Substitutions in a minibinder against an intracellular protease/amidase

The target was an intracellular protease/amidase from the Terrabacteria group.

Target sequence: MKHRRYCFLPGADNWKDPMNGPIIEKAKQLLNAGGNVAAICGATLALGDAGLLDDRQHTSNSLEYLNLFSPSYKGAARYKNEKIVTDGNLITTGSAGAIELAREVIALLGLFAEETLEAWYNYFTSGDPKYFYAMMETLQDSNS

Starting binder sequence: QLSPDERSRQEFEALISLLARGGKVRVTREPNGELRFSFDVRRYTVTYTVMPNGVMYLEIEER

Modelled complex:
């Protein structure tokens, strides 16, 4: 299966807002068409309410988080207490896996040389501005 | 203090800023208040959408 389309749903505290229904429907249609969907943290609540976690292995911040805040969620038998869970074309994470997912997006798109991606990752895991500056230096050195 | 959801959002916004570096960003404002930012990265088109309620999401499609 060629996974040429991707939809990434980063965390937010209002994913269950009915305004987001069309986004969740788009994610459902993409999954059914063999495209890739990744959902992080609060976005997993909306997937749970839409029934998209019921038959797929998945994770979130915790099983209790899904049970408490995703009232239509029926996927407990397939919940994995892991940092990141991939089941075919669905990837789910809680907050602990979000930065690793972003790293995979950058690698997928081929956006950075490995040195640049390493600096980016270190910046976002540490907050140390020296890694931001290191990242910028690698981006300017395209002829070496 | 940033909640896990807000940190995830902030990380993706930083990623989007890097992806758009040096490229031409196409901006569309939908009648319903959605803002969409599209740009090309190698063989992909990236679309970043911000909803009126502040939710955002990212789409990537191979050309």
């Amino acid at each position: 299966m060629k996974h040429r389309r991707y939809c990434f749903l980063p965390g937010a505290d209002n994913w269950k807002d009915p305004m987001n229904g069309p986004i969740i429907e788009k994610a459902k249609q993409l999954l059914n068409a063999g495209g890739n969907v990744a959902a992080i943290c609060g976005a997993t609540l909306a997937l749970g309410d839409a029934g998209l976690l019921d038959d797929r292995q998945h994770t979130s911040n915790s099983l209790e988080y899904l049970n408490l805040f995703s009232p239509s969620y029926k996927g407990a038998a397939r919940y994995k207490n892991e940092k990141i869970v991939t089941d075919g074309n669905l990837i789910t994470t809680g907050s602990a896996g979000a930065i690793e997912l972003a790293r995979e997006v950058i690698a997928l798109l081929g956006l950075f040389a490995e040195e640049t991606l390493e600096a980016w990752y270190n910046y976002f895991t540490s907050g140390d501005p020296k890694y931001f500056y290191a990242m910028m230096e690698t981006l300017q050195d395209s002829n070496s | 203090q940033l909640s896990p959801d807000e940190r995830s959002r902030q990380e993706f916004e930083a990623l989007i800023s890097l992806l758009a570096r040096g490229g031409k960003v196409r901006v569309t404002r939908e009648p319903n208040g959605e803002l969409r930012f599209s740009f090309d990265v190698r063989r992909y088109t990236v679309t970043y959408t911000v909803m009126p309620n502040g939710v955002m999401y990212l789409e990537i499609e191979e050309r």

All structures and binding effects described here were predicted by computation rather than measured.

In trial 1, carrying Asp5→Asn, Glu11→Leu, Ile16→Val and Tyr44→Trp, the binder was predicted to attach more firmly than the starting design. In its first helix, Asn5 kept the hydrogen bonds to the backbone of target Ala12 and Gly42 and added one to Asp13, an acid that may have disfavored the original aspartate. Leu11 extended a contact with target Ile99 to Ala98, Ala102 and Phe124, a nonpolar patch suited to leucine. On the third strand, Trp44 reached beyond target Leu109 to Arg4, Tyr6 and Leu108, hydrogen-bonding to the Leu108 backbone. Val16 made no steady contact. Individual contributions were unresolved, and all four entered the baseline, the best design so far.

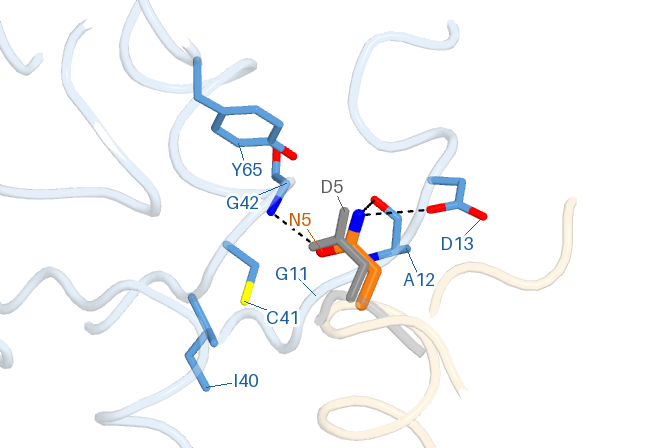
Asp5→Asn near target Ala12, Asp13 and Gly42, with the old side chain gray, the new one orange and target residues blue. Dashes in these pictures mark polar contacts in a single prediction; the text goes by what most predictions agree on, which may be fewer bonds.

Trial 2 combined Arg43→Lys, Trp44→Tyr, Asn53→Asp and Met56→Ala, and predicted binding deteriorated. Tyr44 lost target Arg4 and Tyr6, and Ala56 barely reached target Pro10. Loop residue Asp53 replaced a hydrogen bond to target Asp17 with a like-charge encounter. These changes probably outweighed any relief from Lys43 no longer lying near target Arg4.

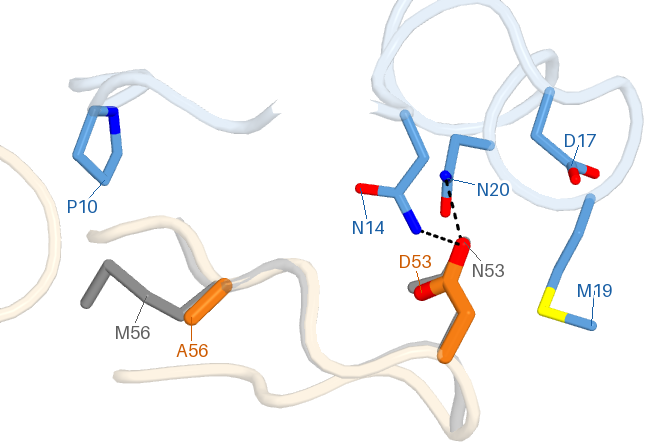
Asn53→Asp and Met56→Ala with target Pro10, Asn14, Asp17 and Asn20.

In trial 3, Arg36→Ile and Ile60→Met, placed in the baseline, left predicted binding about where it was. Ile36 removed a positive charge near target Lys26. Met60, on the fourth strand, kept the backbone pairing with target Tyr6 and added Val105 to its nonpolar neighbors. Neither was retained.

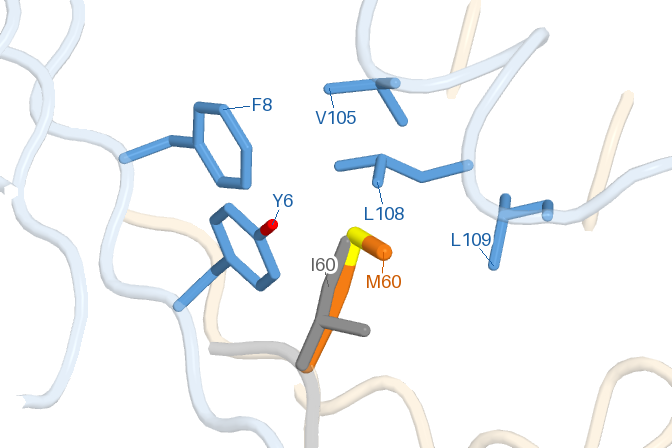
Ile60→Met with target Tyr6, Phe8, Val105, Leu108 and Leu109.

With Val55→Ala in trial 4, the binder was expected to attach less firmly. Valine, on the fourth strand, had rested against target Asn14, Trp15 and Asn20. Alanine scarcely reached them, suggesting that the two missing methyl groups had provided useful packing.

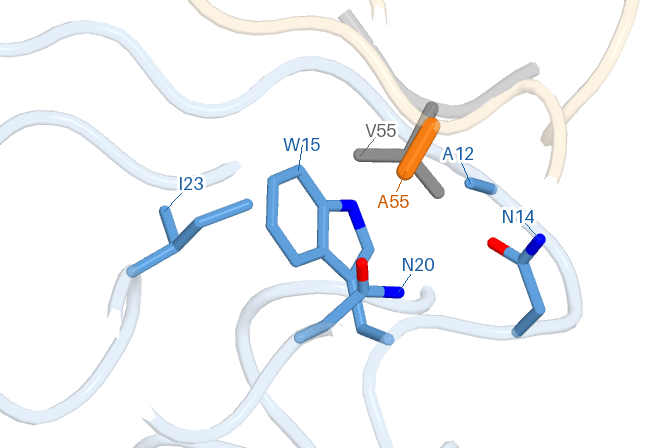
Val55→Ala with target Asn14, Trp15 and Asn20.

Trial 5 introduced Pro52→Phe and Leu58→Lys, and computed binding deteriorated sharply. Phe52 still touched target Met19 and Lys58 still paired with the backbone of target Phe8, but binder Asn5 lost its contacts with Gly11 and Gly42. Placing a charge beside an aromatic ring, or removing a proline that shaped the loop, may have been responsible.

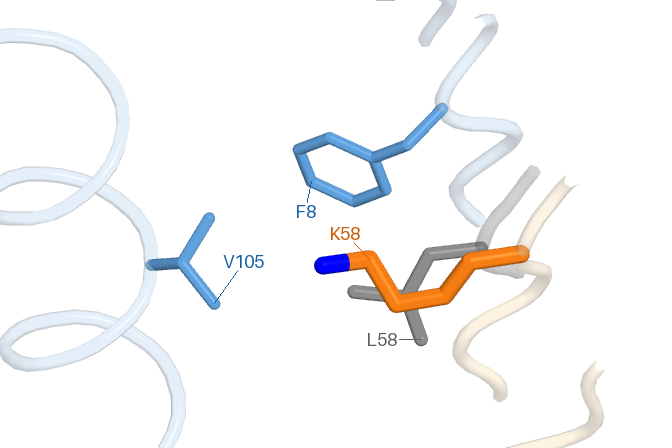
Leu58→Lys with target Phe8 and Val105.

In trial 6, Pro4→Ala and Glu6→Arg produced no clear shift in predicted binding. Ala4 largely gave up the contact with target Ser95, while helix position 6 had no steady partner before or after. New contacts from the binder's first two residues may have compensated. The baseline was kept.

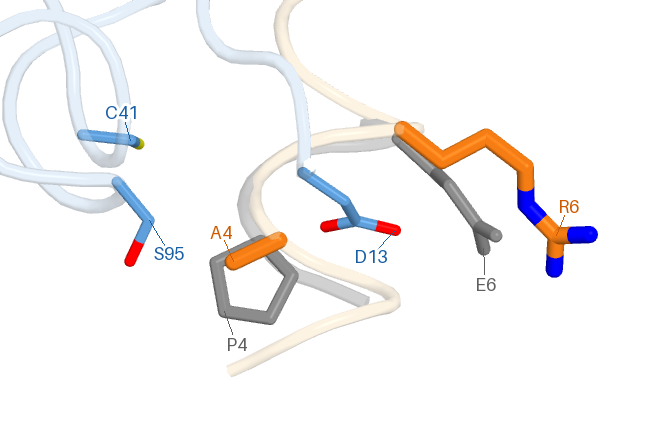
Pro4→Ala and Glu6→Arg with target Asp13, Cys41 and Ser95.

Carrying Leu19→Ile in trial 7, the binder was predicted to hold the target more firmly. Both isomers, late in the first helix, touched target Leu109 and Leu111, but binder Val41 now met Leu109 and binder Ile60 met Tyr6. The different branching may have let the neighboring strands settle closer. Ile19 was carried forward.

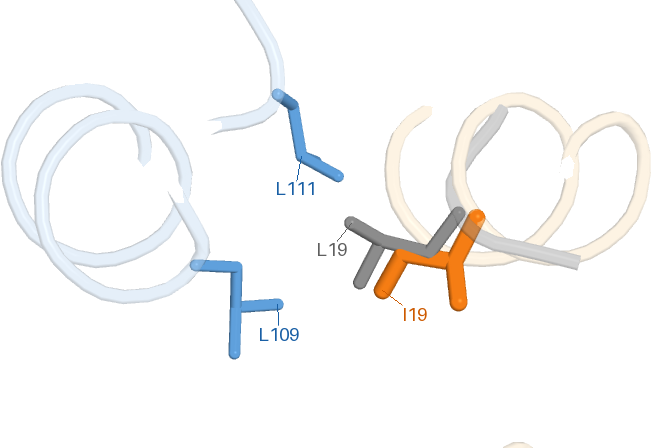
Leu19→Ile with target Leu109 and Leu111.

Trial 8 joined Pro4→Ile, Asn5→Gln, Met56→Val and Glu62→His, and modelled binding fell far below the baseline. Ile4 still touched target Ser95, and Gln5 kept the bonds to the target backbone but exchanged Asp13 for Tyr65 as a hydrogen-bond partner. Val56 hardly reached target Pro10, and His62 lost the salt bridge to target Arg4. The cost could not be assigned to any one change.

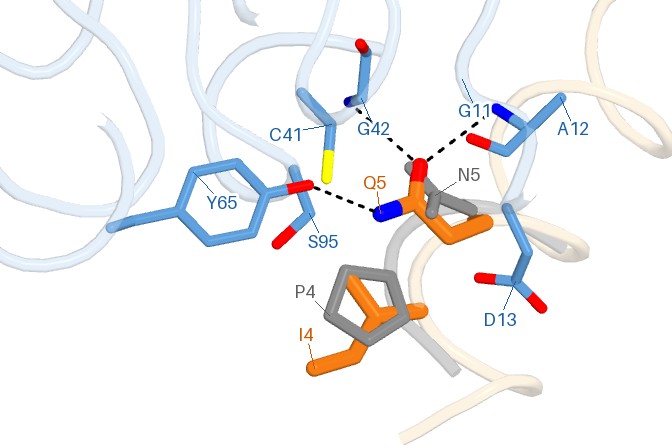
Asn5→Gln and Pro4→Ile with target Ala12, Asp13, Gly42, Tyr65 and Ser95.

In trial 9, Asn5→Leu shifted predicted binding very unfavorably. Leucine stayed against the target's Gly11–Asp13 loop but could not reproduce the hydrogen bonds to Ala12, Asp13 and Gly42. Since the two side chains are similar in size, polarity appeared to be what this site required.

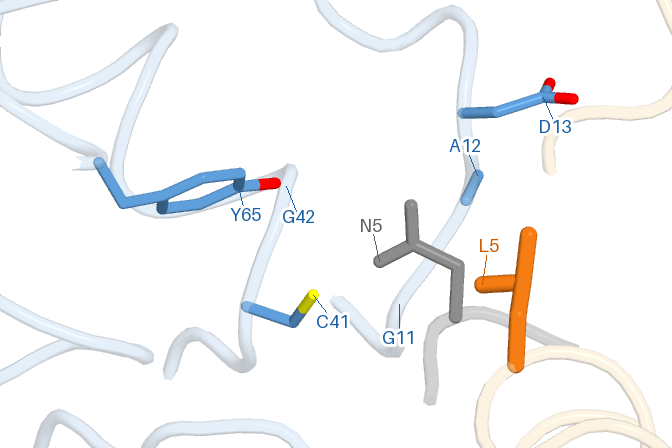
Asn5→Leu with target Gly11, Ala12, Asp13 and Gly42.

With Glu13→Arg, Leu18→Glu, Arg43→Lys and Asn53→Asp in trial 10, the binder was expected to attach less firmly. Glu18 abandoned the helix's nonpolar contacts with target Leu111 and Phe112, and Asp53 again faced the like charge of target Asp17. These were the likelier causes, since position 13 remained without a steady partner and Lys43 preserved the charge near target Arg4.

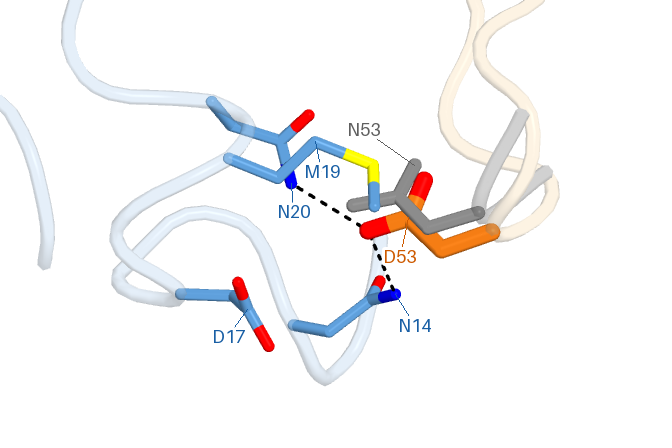
Asn53→Asp with target Asn14, Asp17, Met19 and Asn20.

Trial 11 combined Leu11→Ile, Leu15→Ile, Ile19→Leu and Trp44→Ser, and predicted binding deteriorated greatly. Ile11 lost target Ala98 and Ala102, whereas Ile15 kept Ala102, Val105 and Ile106. Leu19 lost target Leu109, and the small Ser44 gave up nearly all of the tryptophan's contacts. Thinner coverage of the target's nonpolar surface was a plausible explanation.

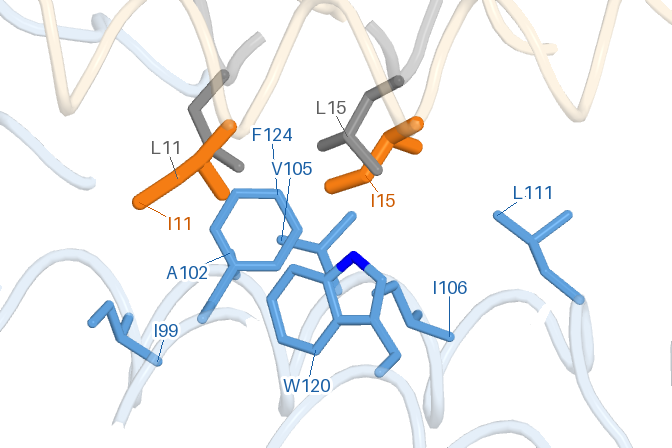
Leu11→Ile and Leu15→Ile with target Ile99, Ala102, Val105, Ile106 and Phe124.

In trial 12, Pro4→Gly, Asn5→Asp, Tyr57→Leu and Glu59→Gly together shifted computed binding far downward. The complex could not be modelled reliably, so new contacts were unknown. Previously, Pro4 had touched target Ser95, Asn5 had bonded to Asp13, and Tyr57 and Glu59 had both engaged Lys26. Glycine may also have loosened the binder's helix and strand.

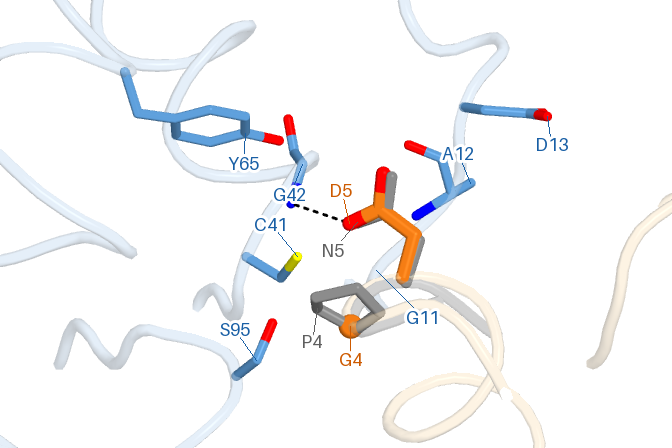
Asn5→Asp and Pro4→Gly with target Ala12, Asp13, Gly42 and Ser95.

Carrying Arg42→Lys in trial 13, the binder was predicted to attach about as firmly as before. This loop residue kept its hydrogen bond to the backbone of target Gly110 and lost the one to Leu109, which apparently mattered little. Arginine stayed in the baseline.

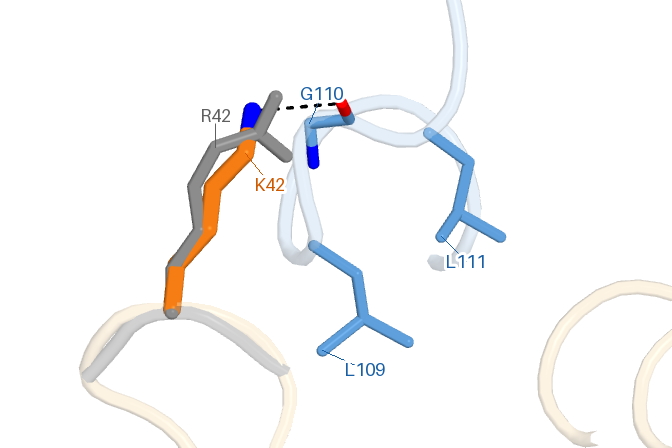
Arg42→Lys with target Leu109, Gly110 and Leu111.

Trial 14 paired Gly23→Arg with Tyr57→Ala, and predicted binding improved. Loop residue Arg23 only grazed target Leu111. Ala57, on the fourth strand, gave up most of the packing on target Leu9 and Ile23 and the hydrogen bond to Lys26, while binder Glu59 newly rested against Cys7 and Lys26. Removing the ring may have let the strand seat better, although the contacts did not clearly explain the gain. Both substitutions were carried forward.

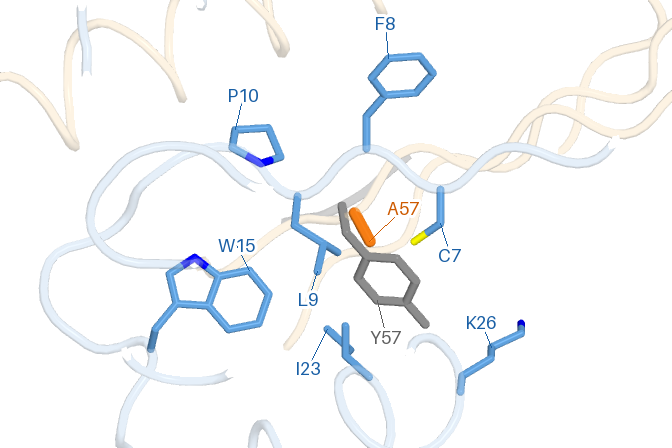
Tyr57→Ala with target Cys7, Leu9, Ile23 and Lys26.

In trial 15, Arg43→Lys left expected binding essentially unchanged and was not retained. Either side chain placed a positive charge near target Arg4. This suggested that the same substitution had contributed little to the losses in trials 2 and 10.

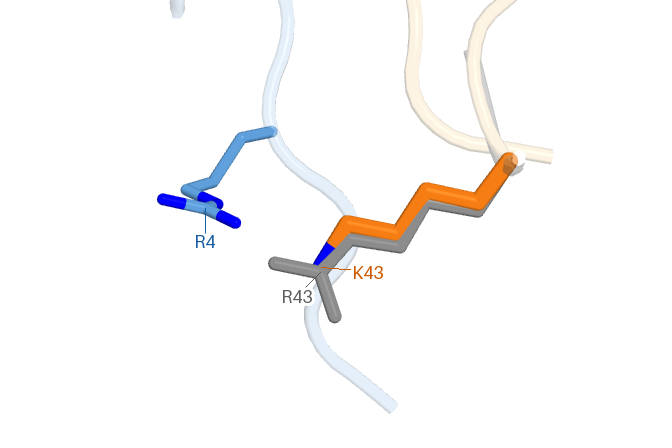
Arg43→Lys with target Arg4.

With Arg42→Asp, Leu58→Tyr, Glu59→Asp and Glu62→Arg in trial 16, the binder was predicted to attach less firmly. Asp42 had no steady partner, and Tyr58 kept the backbone pairing with target Phe8. The shorter Asp59 left target Cys7 and Lys26 for a salt bridge with Arg5. Arg62 forfeited the salt bridge to target Arg4, a likely though unisolated cost.

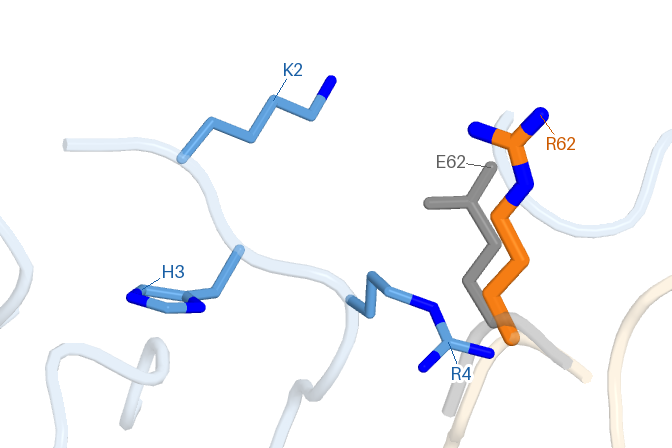
Glu62→Arg with target Lys2, His3 and Arg4.

The best design was that of trial 14, predicted to bind far better than the start, with a confidently modelled interface. It carried Asp5→Asn, Glu11→Leu, Ile16→Val, Leu19→Ile, Gly23→Arg, Tyr44→Trp and Tyr57→Ala.

Final binder sequence: QLSPNERSRQLFEALVSLIARGRKVRVTREPNGELRFSFDVRRWTVTYTVMPNGVMALEIEER

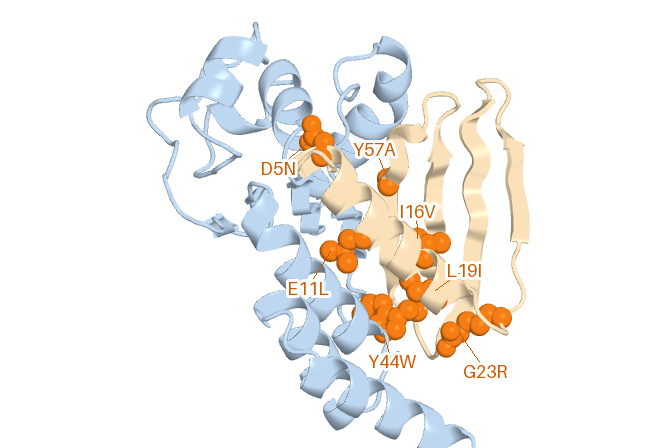
The final complex, with the target pale blue, the binder pale orange and side chains that differ from the start as orange spheres.

Overall, the predictions favored a binder whose first helix began with a small, neutral hydrogen-bonding residue, Asn5, against target Ala12, Asp13 and Gly42. The helix then presented nonpolar Leu11, Phe12, Leu15, Leu18 and Ile19 to the target surface from Ala98 to Phe112, with the large Trp44 covering target Tyr6, Leu108 and Leu109. The fourth strand paired through the backbones of residues 58, 60 and 62 with target Phe8, Tyr6 and Arg4, flanked by salt bridges from Glu59 to target Lys26 and Glu62 to target Arg4. The favored design also kept neutral Asn53 beside target Asp17 and enough bulk at Val55 and Met56, while alanine sufficed at position 57 alongside Arg23.

The clearest substitutions to avoid, on these predictions, were leucine at binder position 5 and alanine at 55. Evidence from combined substitutions also weighed against acids at 18 and 53, lysine at 58, smaller residues at 44 and 56, and loss of the glutamate at 62.